# Side-chain replacements in a minibinder for a PARP catalytic domain

The target is a PARP catalytic domain-containing protein from Panagrolaimus.

Target sequence: MDNGKDFIRGGKRYSRPIGCKRYAIKVDGKYDNNKWLGSNGHDDEWPVAYHGTKENNSHDITKDGFDLSKCTRFAYGKGIYCTPDPETARKYAKEYVFQGKTYHLIFQTRVNPKTMVVVKEAGDDGLGEYWILPEGGHIRPYGVCVYPL

Starting minibinder: LKKIENPLGNENVFPYEDEDDGGDYVGLDQSKSGKYRYLLDLDDGKIYAYNVDTDELELVKKDVYSVTLSEKDGKKALVVTDFDDDVELIIFKQ

Backbone model:
Amino acid sequence: MDNGKDFIRGGKRYSRPIGCKRYAIKVDGKYDNNKWLGSNGHDDEWPVAYHGTKENNSHDITKDGFDLSKCTRFAYGKGIYCTPDPETARKYAKEYVFQGKTYHLIFQTRVNPKTMVVVKEAGDDGLGEYWILPEGGHIRPYGVCVYPL
Amino acid sequence: LKKIENPLGNENVFPYEDEDDGGDYVGLDQSKSGKYRYLLDLDDGKIYAYNVDTDELELVKKDVYSVTLSEKDGKKALVVTDFDDDVELIIFKQ
């Protein structure tokens, strides 16, 4: 039970993906190093964010990461959208059917704090912050969170 | 860690989930036999080898700053960097 403990990744609050099954994405060889993945507070460590999408391209995302040219919603400006709040990301998740069961699928990512822009603050609408990144290499999927419906 | 069916049905994710609530691990690779699954636990900074037959975790390395995958003499290996930039090569179990 995660009872009241604050988690930090990349200098920002880390909201853990509670209530789902989490699967690690293979990150081998995709980037010049893995220092962005740390949990030890090193300056190179990137904060955690989540990405929900209605696109049927999860295989490509787990293989090659995000591609801005495949993004279609830019309500707050052009970029790859994410949020530090897993439940906010679930609002944008497409339902996935696997072996007769339905899930919400979201991607757990690390995002470059130098290029990330907050474009919506958390509000009374029950939604968390929205962040955008300028291109695929600045938002890096390392986990898949599947929530049974 | 527990072996469960991968809902994506693809080779780019490890087919195991964290049994701890909200665990944060990185799947590295598996041994040639598939018996040992290597992972980096981001909550404690340690690399483990998970034995799928016995459901046991074996500590492989602590104080991990970064890790990459490699091959030496036809065998899979981890290239591990600590916080002093010292590098260690760790050969996968069979």

Every structure and outcome here is a model's prediction, not an experimental measurement.

Candidate 1. Replacing Glu5 with Trp and Pro15 with Lys leaves the binder about as likely to bind, by the model. Glu5 rests on target Phe98 and hydrogen-bonds to Gln99. The tryptophan lies against target Lys21 and Tyr103 instead, and its backbone bonds to Tyr23. Binder position 15 only grazes the target with either side chain. One set of contacts seems to be traded for another of similar worth, and the starting sequence remains the working design.

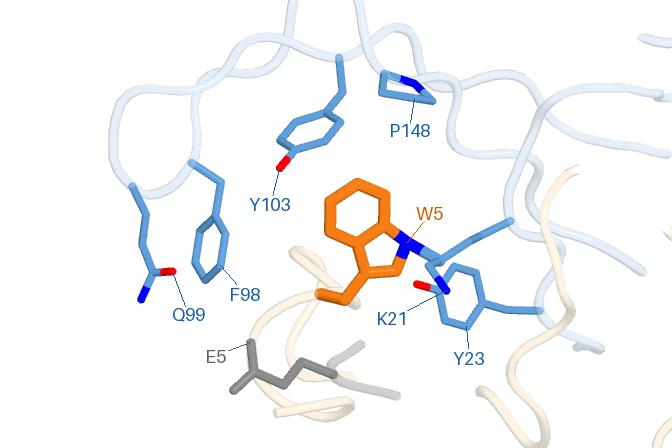
Glu5 to Trp near target Lys21, Tyr23, Phe98, Gln99 and Tyr103, with the old side chain gray, the new one orange and target residues blue. Throughout, dashed lines are the polar contacts of just the one model drawn; the discussion ignores those that don't recur across predictions.

Candidate 2. Pro15 to Ile, on its own, makes binding less likely in the model. The proline, in the binder's first strand, only brushes target Tyr23, and the variant cannot be placed on the target with confidence. So light a contact does not explain the loss. Lysine was tolerated here alongside Trp5, so proline itself does not appear essential.

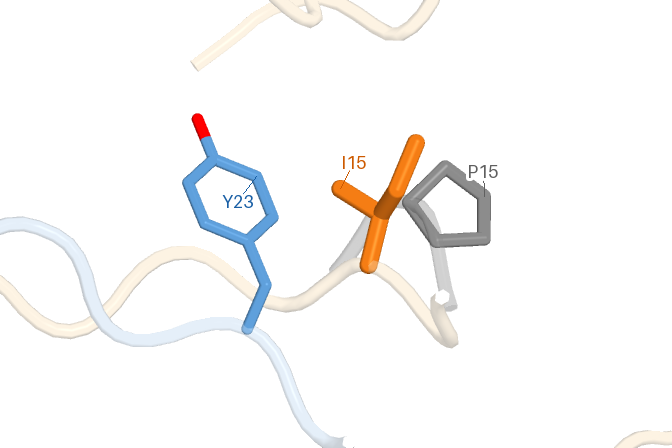
Pro15 to Ile, beside target Tyr23.

Candidate 3. With Gly27 to Met and Leu42 to Lys, the model rates the binder less likely to bind. Gly27, in the second strand, skims target residues Ala24 to Val27, while Leu42 sits against target Leu37 and Tyr142. No reliable complex emerges for the variant. Methionine may crowd the target, or lysine may put a charge on a hydrophobic patch, but the two effects cannot be separated.

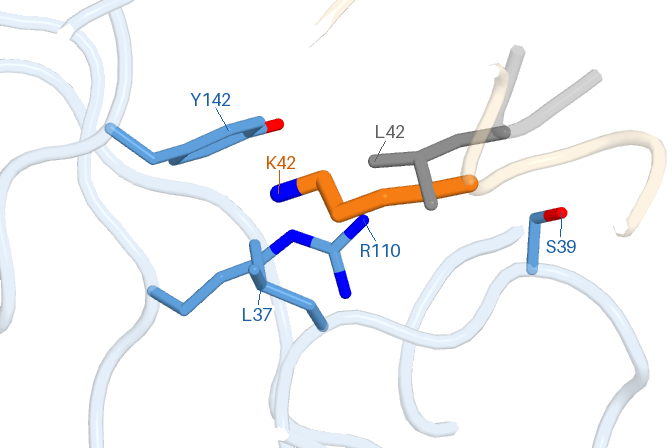
Leu42 to Lys near target Leu37, Ser39, Arg110 and Tyr142, with the variant laid onto the earlier design's pose.

Candidate 4. Asp24 to Gln lowers the predicted likelihood of binding. This loop aspartate forms salt bridges with target Arg9, Arg22 and Arg110, lies against Tyr14 and Tyr142, and hydrogen-bonds to the latter. Glutamine can make hydrogen bonds but has no charge to offset the arginines, which probably explains why the model no longer finds a convincing binding arrangement.

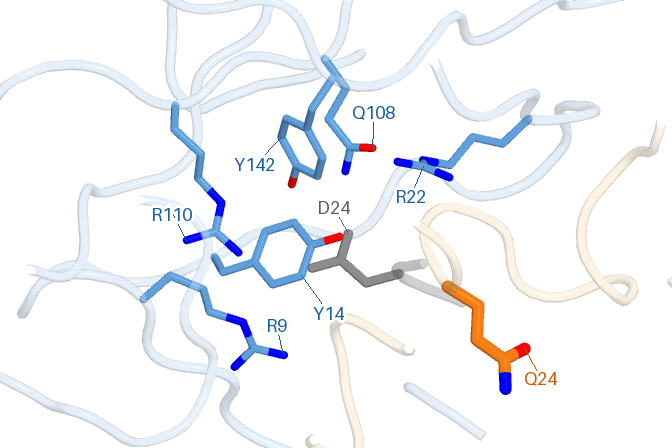
Asp24 to Gln, among target Arg9, Tyr14, Arg22, Arg110 and Tyr142.

Candidate 5. Phe83 to Arg makes no real difference to how likely the model finds binding. The phenylalanine, in a binder loop, leans on target Asn40, which the arginine hardly reaches. That contact appears to contribute little, and the working design keeps Phe83.

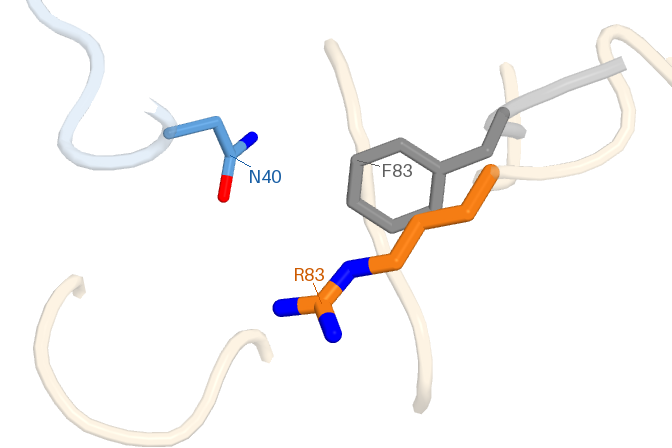
Phe83 to Arg beside target Asn40, with the old binder laid onto the new pose.

Candidate 6. After Glu11 to Asp, the binder is predicted to be about as likely to bind as before. Glu11 makes a backbone hydrogen bond to target Lys26, whereas the shorter aspartate has no lasting contact. The backbone bond from binder Val67 to target Asn34 also disappears. Neither seems decisive here, and the replacement is not kept.

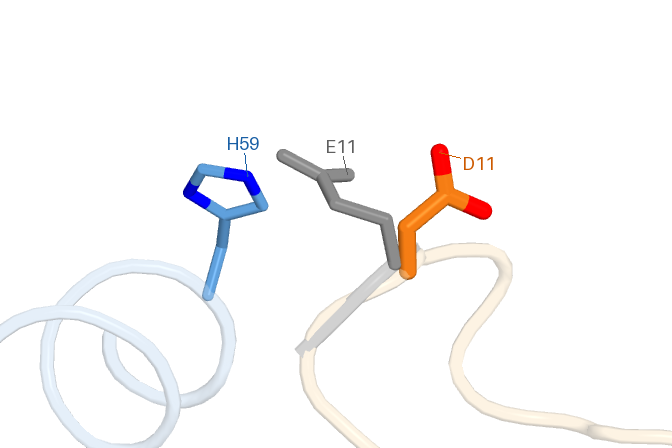
Glu11 to Asp, near target His59.

Candidate 7. Ile4 to Met together with Asp24 to Ser gives a binder that is less likely to bind, by the model. Ile4 had rested on target Tyr23 and Asp24 had engaged the arginine cluster, but the variant has no dependable placement. Serine, like glutamine, removes the negative charge and is the likelier cause, although the methionine may contribute.

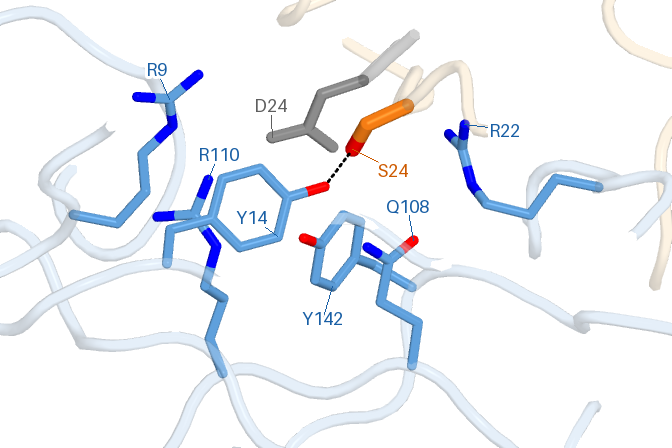
Asp24 to Ser, with target Arg9, Tyr14, Arg22, Arg110 and Tyr142.

Candidate 8. The model finds binding far less likely with Asn12 to Arg and Asp24 to Lys. Asn12 pairs its backbone with that of target Lys26 and nestles against Thr62 and Lys63. Both replacements bring positive charge to positive surroundings, one beside those lysines and the other among the arginines. Repulsion is a plausible reason, though the predicted complex is too uncertain to show it or to divide the blame.

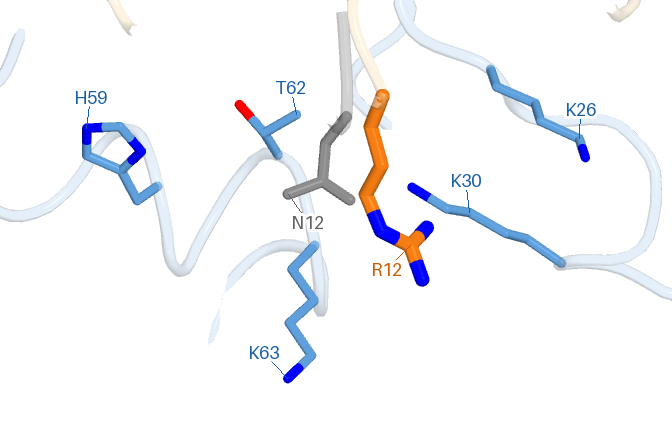
Asn12 to Arg, near target Lys26, Lys30, His59, Thr62 and Lys63.

Candidate 9. Ile4 to Thr and Leu69 to Val make the binder more likely to bind, by the model. Thr4 gives up the isoleucine's contact with target Tyr23 and finds no steady substitute. Val69, in the sixth strand, still lies against target Asp28 and adds a backbone hydrogen bond to it. The shorter side chain, well suited to strands, may let the backbone settle closer, but neither replacement is tested alone. Both are carried into the new working design.

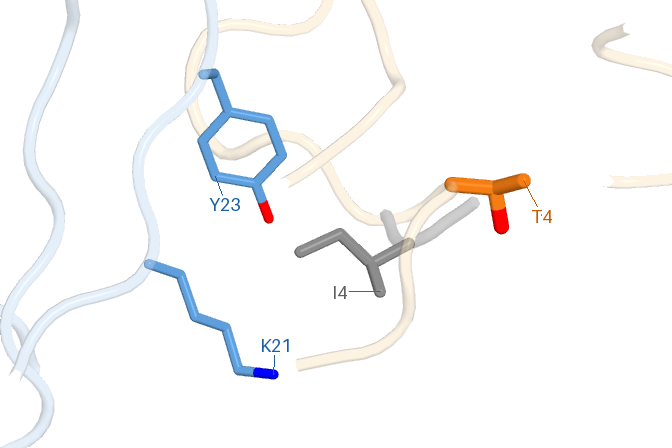
Ile4 to Thr, near target Lys21 and Tyr23.

Candidate 10. Glu19 to Val with Asp43 to Glu leaves the binder less likely to bind than the new working design, in the model's estimate. Binder position 19 has no consistent target contact either way. At position 43, the longer acid switches its salt bridge from target Arg9 to Arg16. Binder Asp18 gains a salt bridge to target Arg22, but binder Asp29 loses its own to Lys26, and Val69 no longer rests on Asp28. The reach of the acid may matter, though the valine could also be responsible.

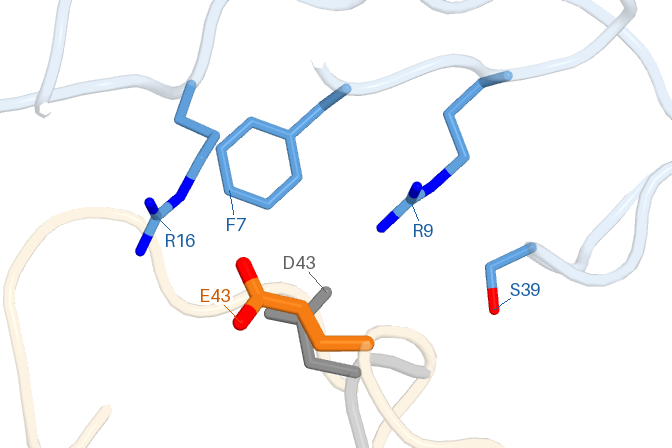
Asp43 to Glu, with target Phe7, Arg9, Arg16 and Ser39.

Candidate 11. With Gly27 to Pro, the modelled likelihood of binding stays about level. In the working design, the glycine shares a backbone hydrogen bond with target Val27. Proline, which has no backbone NH, loses that bond but sets its ring against target Ala24, Ile25 and Lys26. Other contacts shift too, with binder Thr4 bonding to target Tyr23 and binder Asp29 losing its salt bridge. Gains and losses seem to cancel, and Gly27 stays.

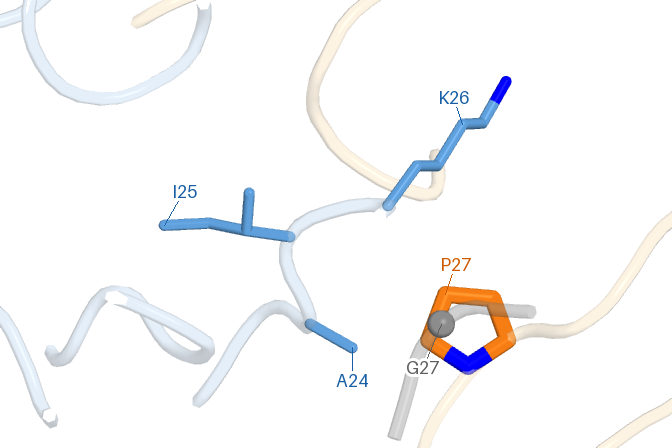
Gly27 to Pro, beside target Ala24, Ile25 and Lys26.

Candidate 12. Glu11 to Asp, now in the design carrying Thr4 and Val69, makes predicted binding less likely. Neither acid holds a steady contact with the target, so the position's own contacts offer no explanation. The salt bridge between binder Asp29 and target Lys26 is lost, but it also vanished in candidate 11 without a penalty. A replacement that is neutral in one sequence can be costly in a close relative.

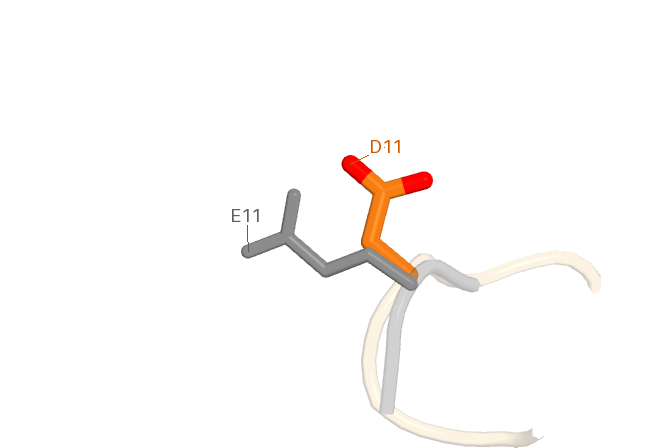
Glu11 to Asp, with no target residue close enough to be drawn.

Candidate 13. By the model, Asn12 to Ile makes the binder less likely to bind. The asparagine's backbone pairing with target Lys26 and its contacts with Thr62 and Lys63 give way to a glancing touch on Lys26. Nearby, binder Asn10 leaves target His59 and binder Val13 leaves Thr62, and new contacts elsewhere do not make up for it. A branched hydrophobic side chain probably suits neither the shape of this loop nor its polar surroundings.

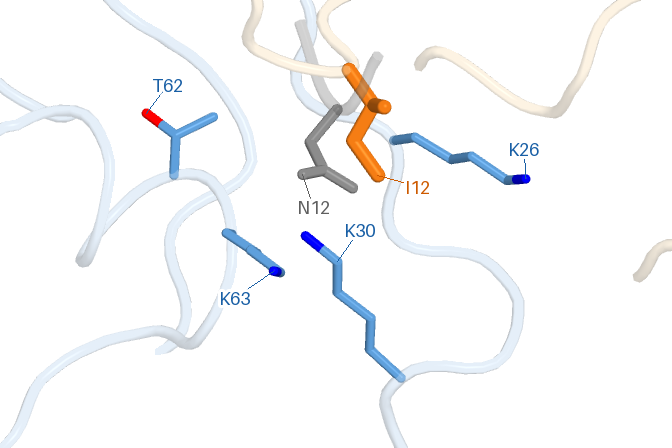
Asn12 to Ile, near target Lys26, Lys30, Thr62 and Lys63.

Candidate 14. Val13 to Ala reduces the computed likelihood of binding. From the first strand, the valine presses against target Tyr23 and Thr62, while alanine only just reaches Tyr23 and Ala24. Removing two methyl groups probably leaves a gap, and alanine is also less inclined to form a strand.

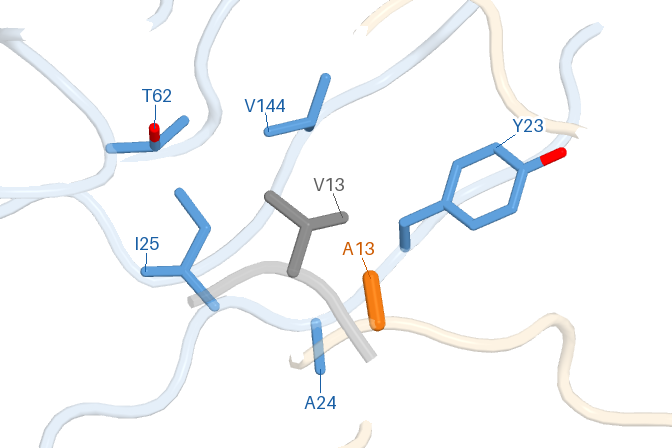
Val13 to Ala, with target Tyr23, Ala24, Ile25, Thr62 and Val144.

Candidate 15. Asp18 to Trp leaves the binder neither more nor less likely to bind, by the model. The tryptophan keeps the aspartate's backbone pairing with target Arg22 and spreads over Arg22, Tyr23 and Ala24. However, the salt bridges from binder Asp24 to target Arg110 and from binder Asp29 to target Lys26 are lost, as is binder Tyr25's backbone bond to Arg22. The added packing seems only to offset these losses, so it is not adopted.

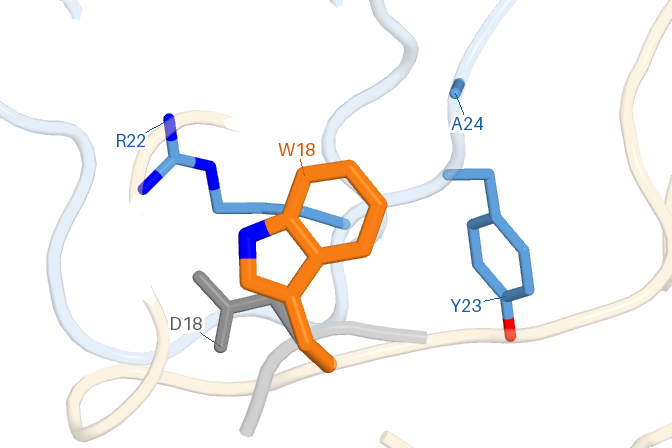
Asp18 to Trp, beside target Arg22, Tyr23 and Ala24.

Candidate 16. When Asp24 to Lys is the only replacement, the model judges binding less likely. The lysine keeps none of the aspartate's contacts with target Arg9, Arg22, Arg110, Tyr14 and Tyr142. A new backbone bond from binder Gly22 to target Tyr14 does not compensate. Together with the glutamine and serine variants, this points to a need for negative charge here.

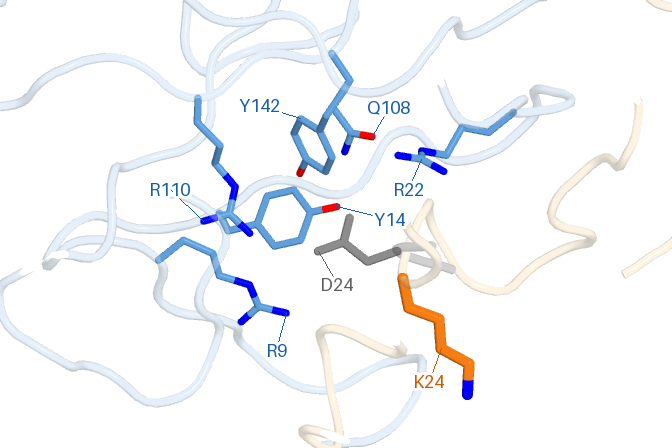
Asp24 to Lys, with target Arg9, Tyr14, Arg22, Arg110 and Tyr142.

Candidate 17. Gly23 to Pro makes the binder far more likely to bind, by the model. The glycine only skirts target Tyr14 and Arg22, whereas the proline's backbone hydrogen-bonds to target Arg16. The neighboring segment rearranges: binder Phe14 settles on target Ala24, Pro15 on Tyr23, and Tyr16 bonds to Arg22. Binder Glu17 gives up its packing, and Asp18 its backbone pairing with Arg22. Proline restricts the backbone, so it may hold this acidic loop in a shape that fits the target's arginines. It joins the working design.

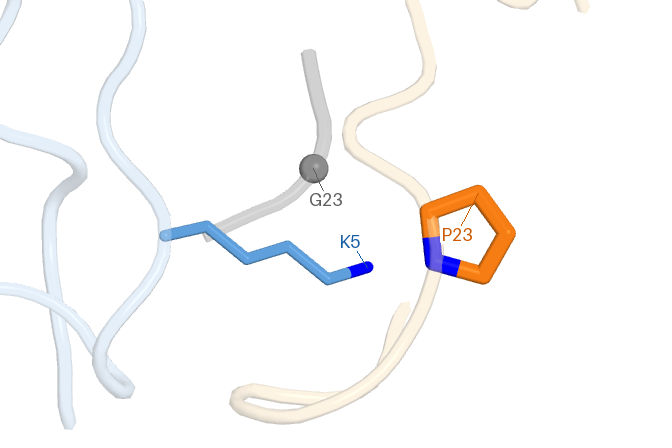
Gly23 to Pro near target Lys5, with the old binder laid onto the new pose.

The best design overall is candidate 17, which carries Ile4 to Thr, Gly23 to Pro and Leu69 to Val. Its interface is predicted with confidence, and the model finds it far more likely to bind than the starting design.

Final sequence: LKKTENPLGNENVFPYEDEDDGPDYVGLDQSKSGKYRYLLDLDDGKIYAYNVDTDELELVKKDVYSVTVSEKDGKKALVVTDFDDDVELIIFKQ

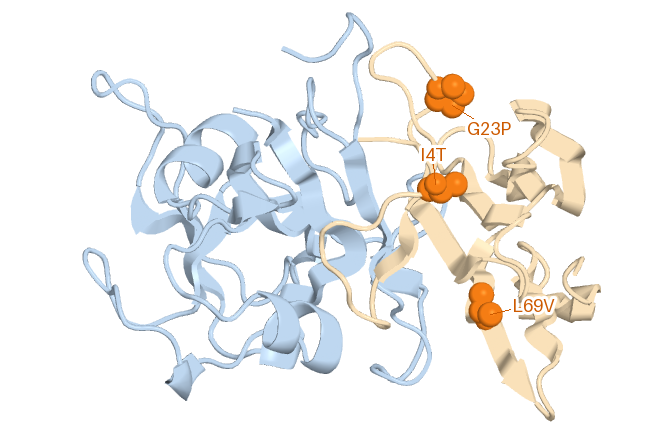
The final complex, with the target pale blue, the binder pale orange and side chains that differ from the start as orange spheres.

Against this target, the predictions favor an acidic loop facing the arginines. Binder Asp24 is the clearest requirement, and in the final model it forms salt bridges with target Arg9, Arg16 and Arg22, joined by binder Asp18 and Asp43. Proline just before it, at position 23, gives the largest predicted gain.

They also favor a close fit along the target strand around Tyr23 and Ala24. That means a small polar asparagine at binder position 12, a side chain with valine's bulk at 13, and Phe14 paired by its backbone with target Ala24. Binder Pro7 and Leu8 cover the hydrophobic patch around target Tyr23, while Val26 and Tyr65 contact target Leu37 and His42 respectively, though these four binder residues are never varied. Thr4 and Val69 are favored as a pair.

The predictions argue against neutral or positive residues at binder position 24, isoleucine at 12 or 15, alanine at 13 and, once Thr4 and Val69 are present, aspartate at 11. Tryptophan at 5 or 18 brings no predicted gain in the candidates tried, so fitting charge and backbone shape appears to count for more here than adding bulk.